# A nanobody against a bacterial phosphopantetheinyl transferase

The target is a phosphopantetheinyl transferase from *Ignavibacterium*, possibly a single domain of the enzyme. Its binding site spans helices, strands and loops, with aromatic side chains among charges of both signs.

Target sequence: MNIANSEIHIYSINITEPEYDFQKLKEVFSQDEKERVSDYKFIKDRERAIVTFYFRRRILSEYTGKRPEELSFKKNNSGKPLIDIPEYDHLKFNYSHSGEMIIYAISKDSEIGVDIELVKEIPDMNALVENYFSKEEIQVFKNMDNRNDQTNLFYKIWTRKEALVKASGKGISDDLSQINIITDKPDFNNPQKFFYREKHWILSGLSVPENYIATVAYESAKPKEIIYFNEFSII

Starting nanobody: QVQLVESGGGLVQVGGSLRLSCVVSGSFFIFFSAGWYRQAPGKRREMVADINSDGDTDYAGSVKGRFTISRDNAKKTSYLQMNNVKPEDTGVYYCRLEKDGEYWGQGTQVTVSS

All structures and effects on binding here are computed predictions, not measurements. Residues are numbered sequentially along each chain, not by an antibody scheme. Every replacement is made in the nanobody, and each trial is compared with the parent sequence, the best design so far.

## CDR2 and the edges of the interface

Trial 1 puts aspartate in place of Asn52, which grazes target Phe42, and glutamate in place of Gly101, which has no steady partner. The modelled interaction gets stronger, and both replacements are kept. Asp52 only brushes target Lys44, while Glu101 rests against target Pro81. That added packing may explain the gain, though neither replacement is tested alone.

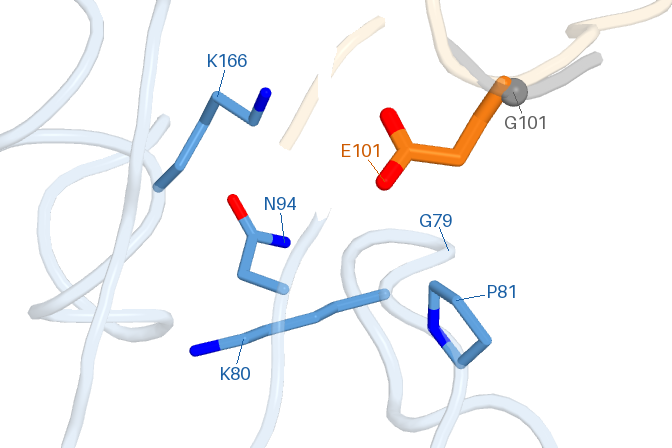
Glutamate (orange) in place of Gly101 (gray), with target residues including Pro81 and Lys166 in blue. The close-ups each come from a single predicted structure, whose polar contacts are dashed; a bond that most other predictions lack is treated as absent in the text.

Trial 2 places valine at Asp58, which lies against target Phe42, and serine at Tyr103, which skims target Ser78. The modelled interaction is about the same, so the parent sequence stays. Val58 still meets the ring and Ser103 has no lasting contact, suggesting that neither original side chain is essential.

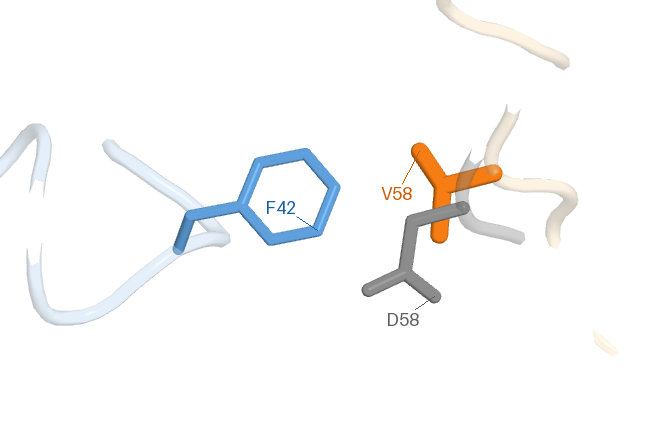
Valine in place of Asp58, with target Phe42.

## CDR1 on the helices, CDR3 on the strands

Trial 3 has valine in place of Ile30, which touches target Leu128, Phe154 and Trp158, and asparagine in place of Asp58, beside target Phe42. Little changes in the modelled interaction, and neither is kept. Asn58 retains its contact. The shorter Val30 loses target Phe154, but its remaining hydrophobic packing apparently suffices.

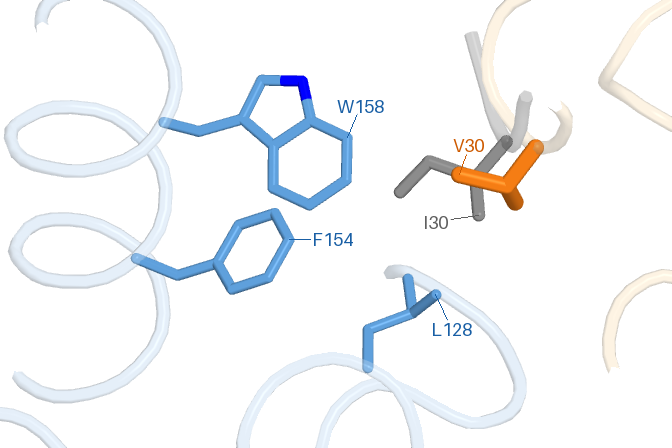
Valine in place of Ile30, with target Leu128, Phe154 and Trp158.

Trial 4 introduces serine for Phe28, which contacts target Trp158, Lys161, Glu162 and Leu176. Tyrosine also replaces Asp100, which hydrogen-bonds to target Ser96 and the His97 backbone and forms a salt bridge with target Lys166. The modelled interaction gets far weaker, and the variant cannot be placed reliably. A bulky ring may fit poorly among Asp100's polar partners, but either replacement could contribute.

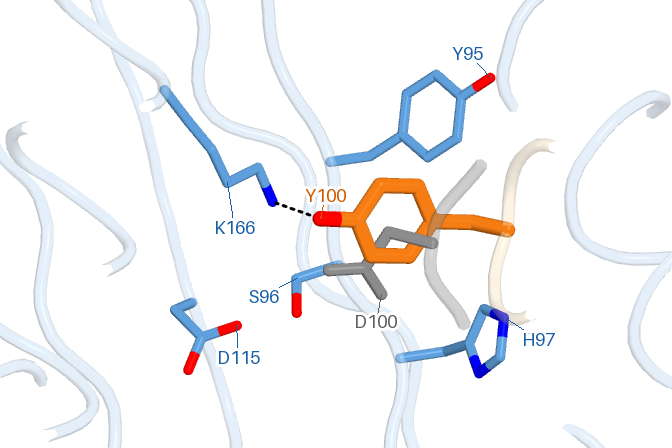
Tyrosine in place of Asp100, with target Ser96, His97 and Lys166.

In trial 5, methionine replaces Phe29 and glutamate replaces Tyr103, residues that graze target Tyr132 and Ser78, respectively. Glutamate also replaces Lys99, which hydrogen-bonds to target Ser96 and His97 and pairs with target Asp115 and Glu117. The result is a much weaker modelled interaction. The nanobody shifts, Glu99 merely brushes target His97, and the other new residues find no steady partner. Reversing a charge that faces two acids is the likeliest cause.

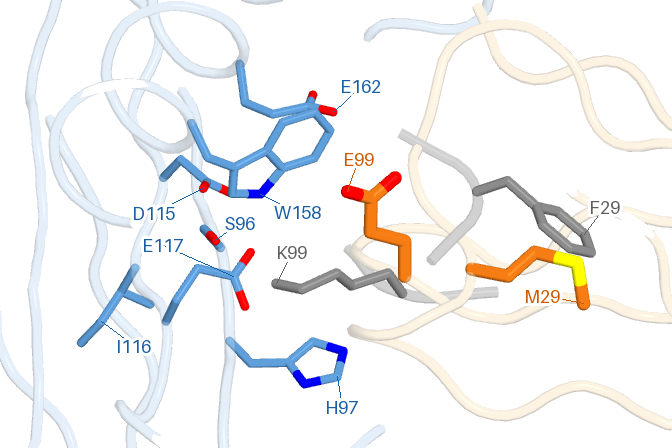
Glutamate for Lys99 and methionine for Phe29, with target His97, Asp115 and Glu117.

Trial 6 puts arginine in place of the same Lys99, and aspartate in place of Phe31, which lies against target Glu117, Phe154, Tyr155 and Trp158. The modelled interaction holds roughly level, and the parent sequence stands. Arg99 preserves both salt bridges. Asp31 hydrogen-bonds to target Trp158 but loses packing and approaches several target acids. Gains and losses may cancel.

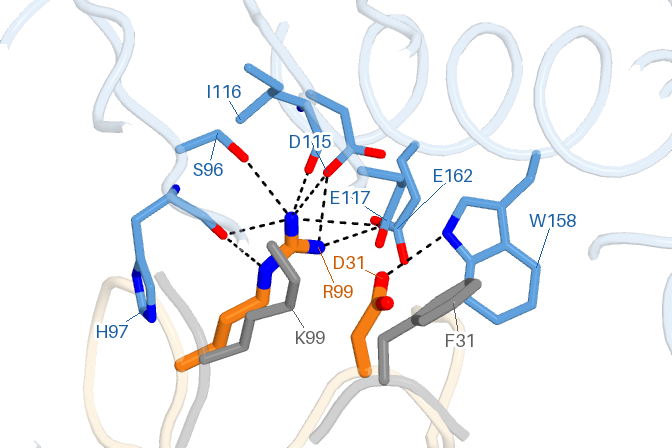
Arginine for Lys99 and aspartate for Phe31, with target Asp115, Glu117 and Trp158.

Trial 7 places valine at Glu98, which touches target Tyr40 and pairs with target Arg48. Glutamines replace Asp100, the partner of target Lys166, and Glu101, beside target Pro81. The modelled interaction weakens sharply, leaving no trustworthy arrangement to inspect. Neutralizing three acids together probably costs salt bridges that position CDR3.

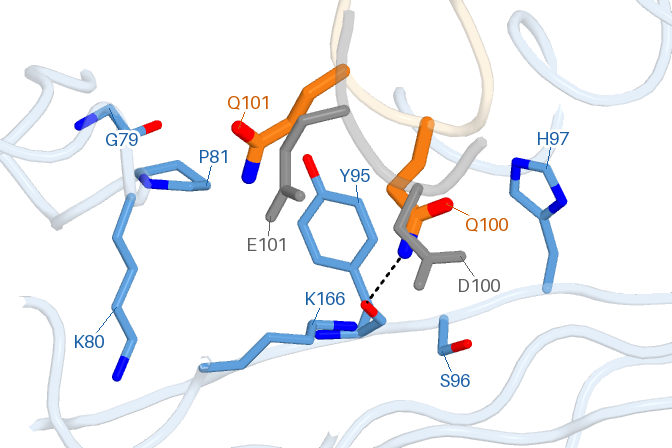
Glutamines in place of Asp100 and Glu101, with target Pro81, Ser96 and Lys166.

Trial 8 combines lysine for Phe28 and aspartate for Phe31, both neighbours of target Trp158, with glutamine for Asp100, next to target Ser96 and Lys166. A far weaker modelled interaction follows, with no dependable placement. Disturbing CDR1 packing and CDR3 polar bonds together may be too costly, though their shares are unknown.

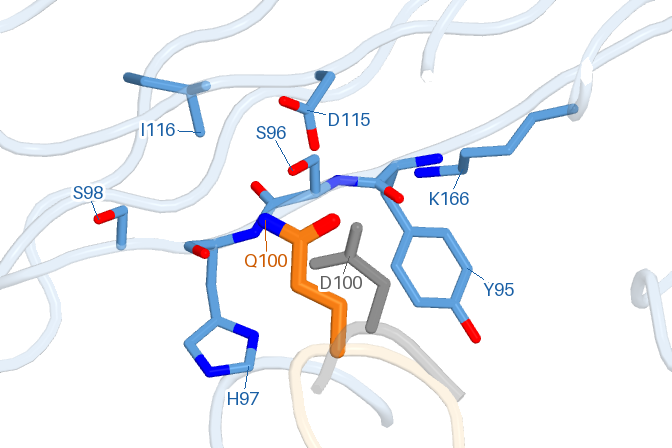
Glutamine in place of Asp100, overlaid on the parent's pose, with target Ser96, His97 and Lys166.

Trial 9 puts serine in place of Phe28 and leucine in place of Ile30, both against target Trp158, and aspartate in place of Glu98, the partner of target Arg48. The modelled interaction gets stronger, and all three enter the parent sequence. Ser28 still touches target Trp158 and adds hydrogen bonds with target Glu162 and, through the backbone, Tyr132. Leu30 keeps the hydrophobic contacts, while Asp98 keeps the salt bridge and hydrogen-bonds to target Tyr40. The added polar bonds plausibly help. Ser28's presence here also points to Tyr100 as the problem in trial 4.

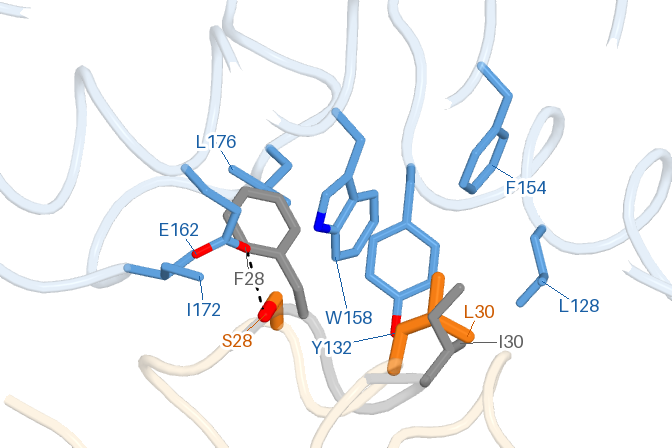
Serine for Phe28 and leucine for Ile30, with target Leu128, Tyr132, Trp158 and Glu162.

In trial 10, tyrosine replaces Arg96, which skims target Tyr40, and asparagine replaces Asp100, still paired with target Lys166. The modelled interaction becomes much weaker. Tyr96 has no steady contact, and Asn100 loses the salt bridge and the hydrogen bond to target Ser96. Since asparagine is close to aspartate in size, the charge seems important, although Tyr96 may share the blame.

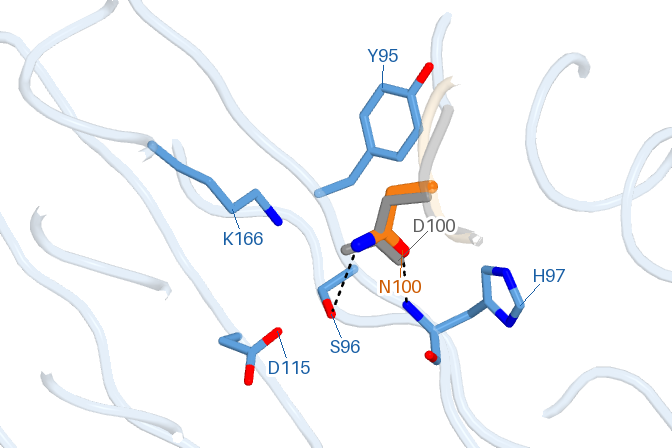
Asparagine in place of Asp100, with target Ser96, His97 and Lys166.

Trial 11 introduces asparagine for Ser27 and phenylalanine for Tyr59, which lightly touch target Ile172 and Lys41, respectively. Arginine replaces Glu101, by now paired with target Arg36 and Lys75. There is no clear change in the modelled interaction, and none is kept. Phe59 makes no steady contact, Asn27 meets target Val165 and Leu176, and Arg101 pairs with target Glu162. These new partners may offset the lost ones.

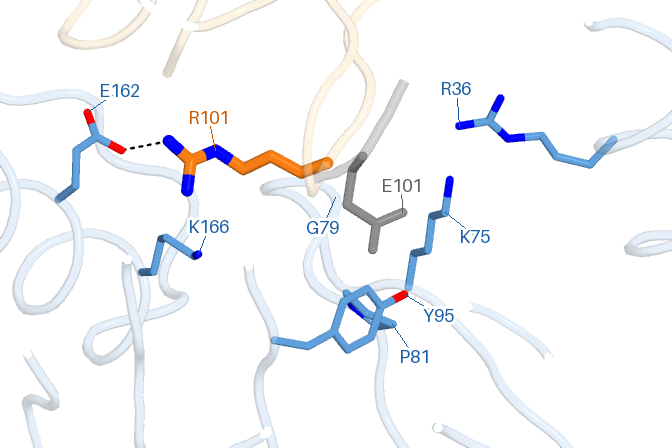
Arginine in place of Glu101, with target Arg36, Lys75 and Glu162.

Trial 12 repeats arginine for Glu101, with valine for Phe31, on the target's aromatic patch, and asparagine for Asp50, beside target Phe42. The modelled interaction gets far weaker. Arg101 again pairs with target Glu162 and Asn50 keeps its contact, but Val31 reaches only target Trp158. Lost packing may matter more here than in trial 6, where Asp31 gains a hydrogen bond and comes with Arg99.

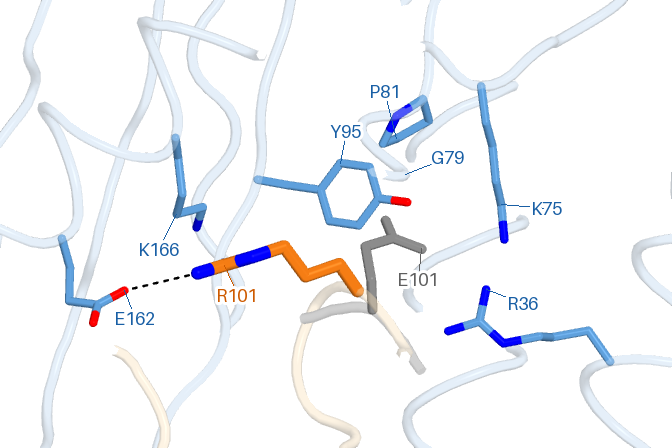
Arginine in place of Glu101, with target Pro81, Glu162 and Lys166.

## The rim around target Phe42

Trial 13 places serine at Phe32 and lysine at Asp56, neither in steady contact, and valine at Asp58, against target Phe42. The modelled interaction strengthens, and all three are carried forward. The contacts at these positions are unchanged and do not explain the gain.

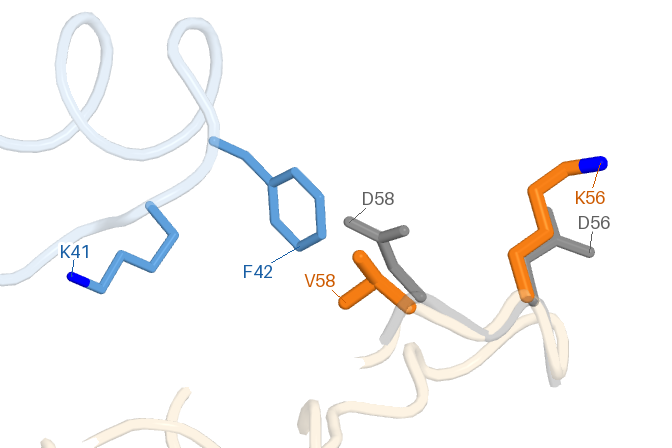
Valine for Asp58 and lysine for Asp56, with target Lys41 and Phe42.

Trial 14 has proline in place of Val58, on target Phe42, along with valine for Phe29 and leucine for Tyr103, which graze target Tyr132 and Ser78. The modelled interaction gets weaker. Pro58 and Val29 keep their contacts, while Leu103 loses a marginal one. Proline may constrain the backbone unfavorably, but the contacts give no clear reason.

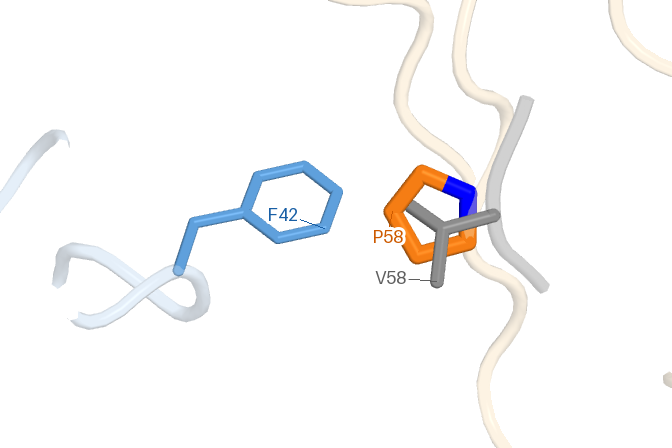
Proline in place of Val58, with target Phe42.

## The whole interface

The best design comes from trial 13 and carries Ser28, Leu30, Ser32, Asp52, Lys56, Val58, Asp98 and Glu101. Its modelled interaction is far stronger than the starting nanobody's, and its interface is predicted with moderate confidence.

Final nanobody: QVQLVESGGGLVQVGGSLRLSCVVSGSSFLFSSAGWYRQAPGKRREMVADIDSDGKTVYAGSVKGRFTISRDNAKKTSYLQMNNVKPEDTGVYYCRLDKDEEYWGQGTQVTVSS

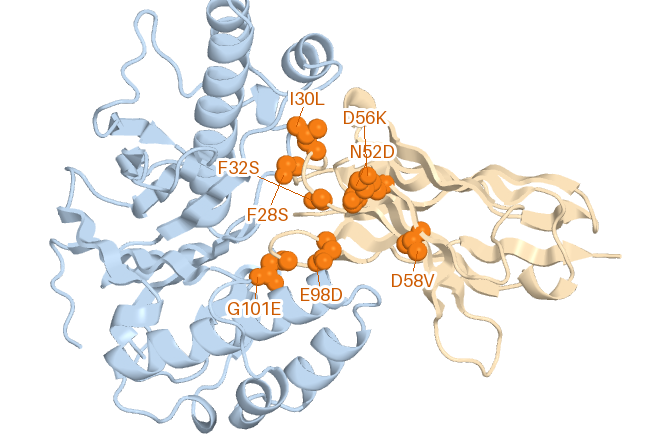
The final complex, with the target pale blue, the nanobody pale orange and its changed side chains as orange spheres.

The predictions favor an interface carried by CDR3 and CDR1, although no replacement is tested alone. In CDR3, they favor an acid at 98 for target Arg48, lysine or arginine at 99 for target Asp115 and Glu117, and aspartate at 100 for target Ser96, His97 and Lys166. Glutamate suits 101, though that position seems more tolerant.

In CDR1, they favor an aliphatic residue at 30 and phenylalanine at 31 against the patch around target Trp158, with serine at 28 able to hydrogen-bond to target Glu162. They argue against an acid at 99, any of the tested replacements for Asp100 and, more tentatively, valine at 31 or proline at 58.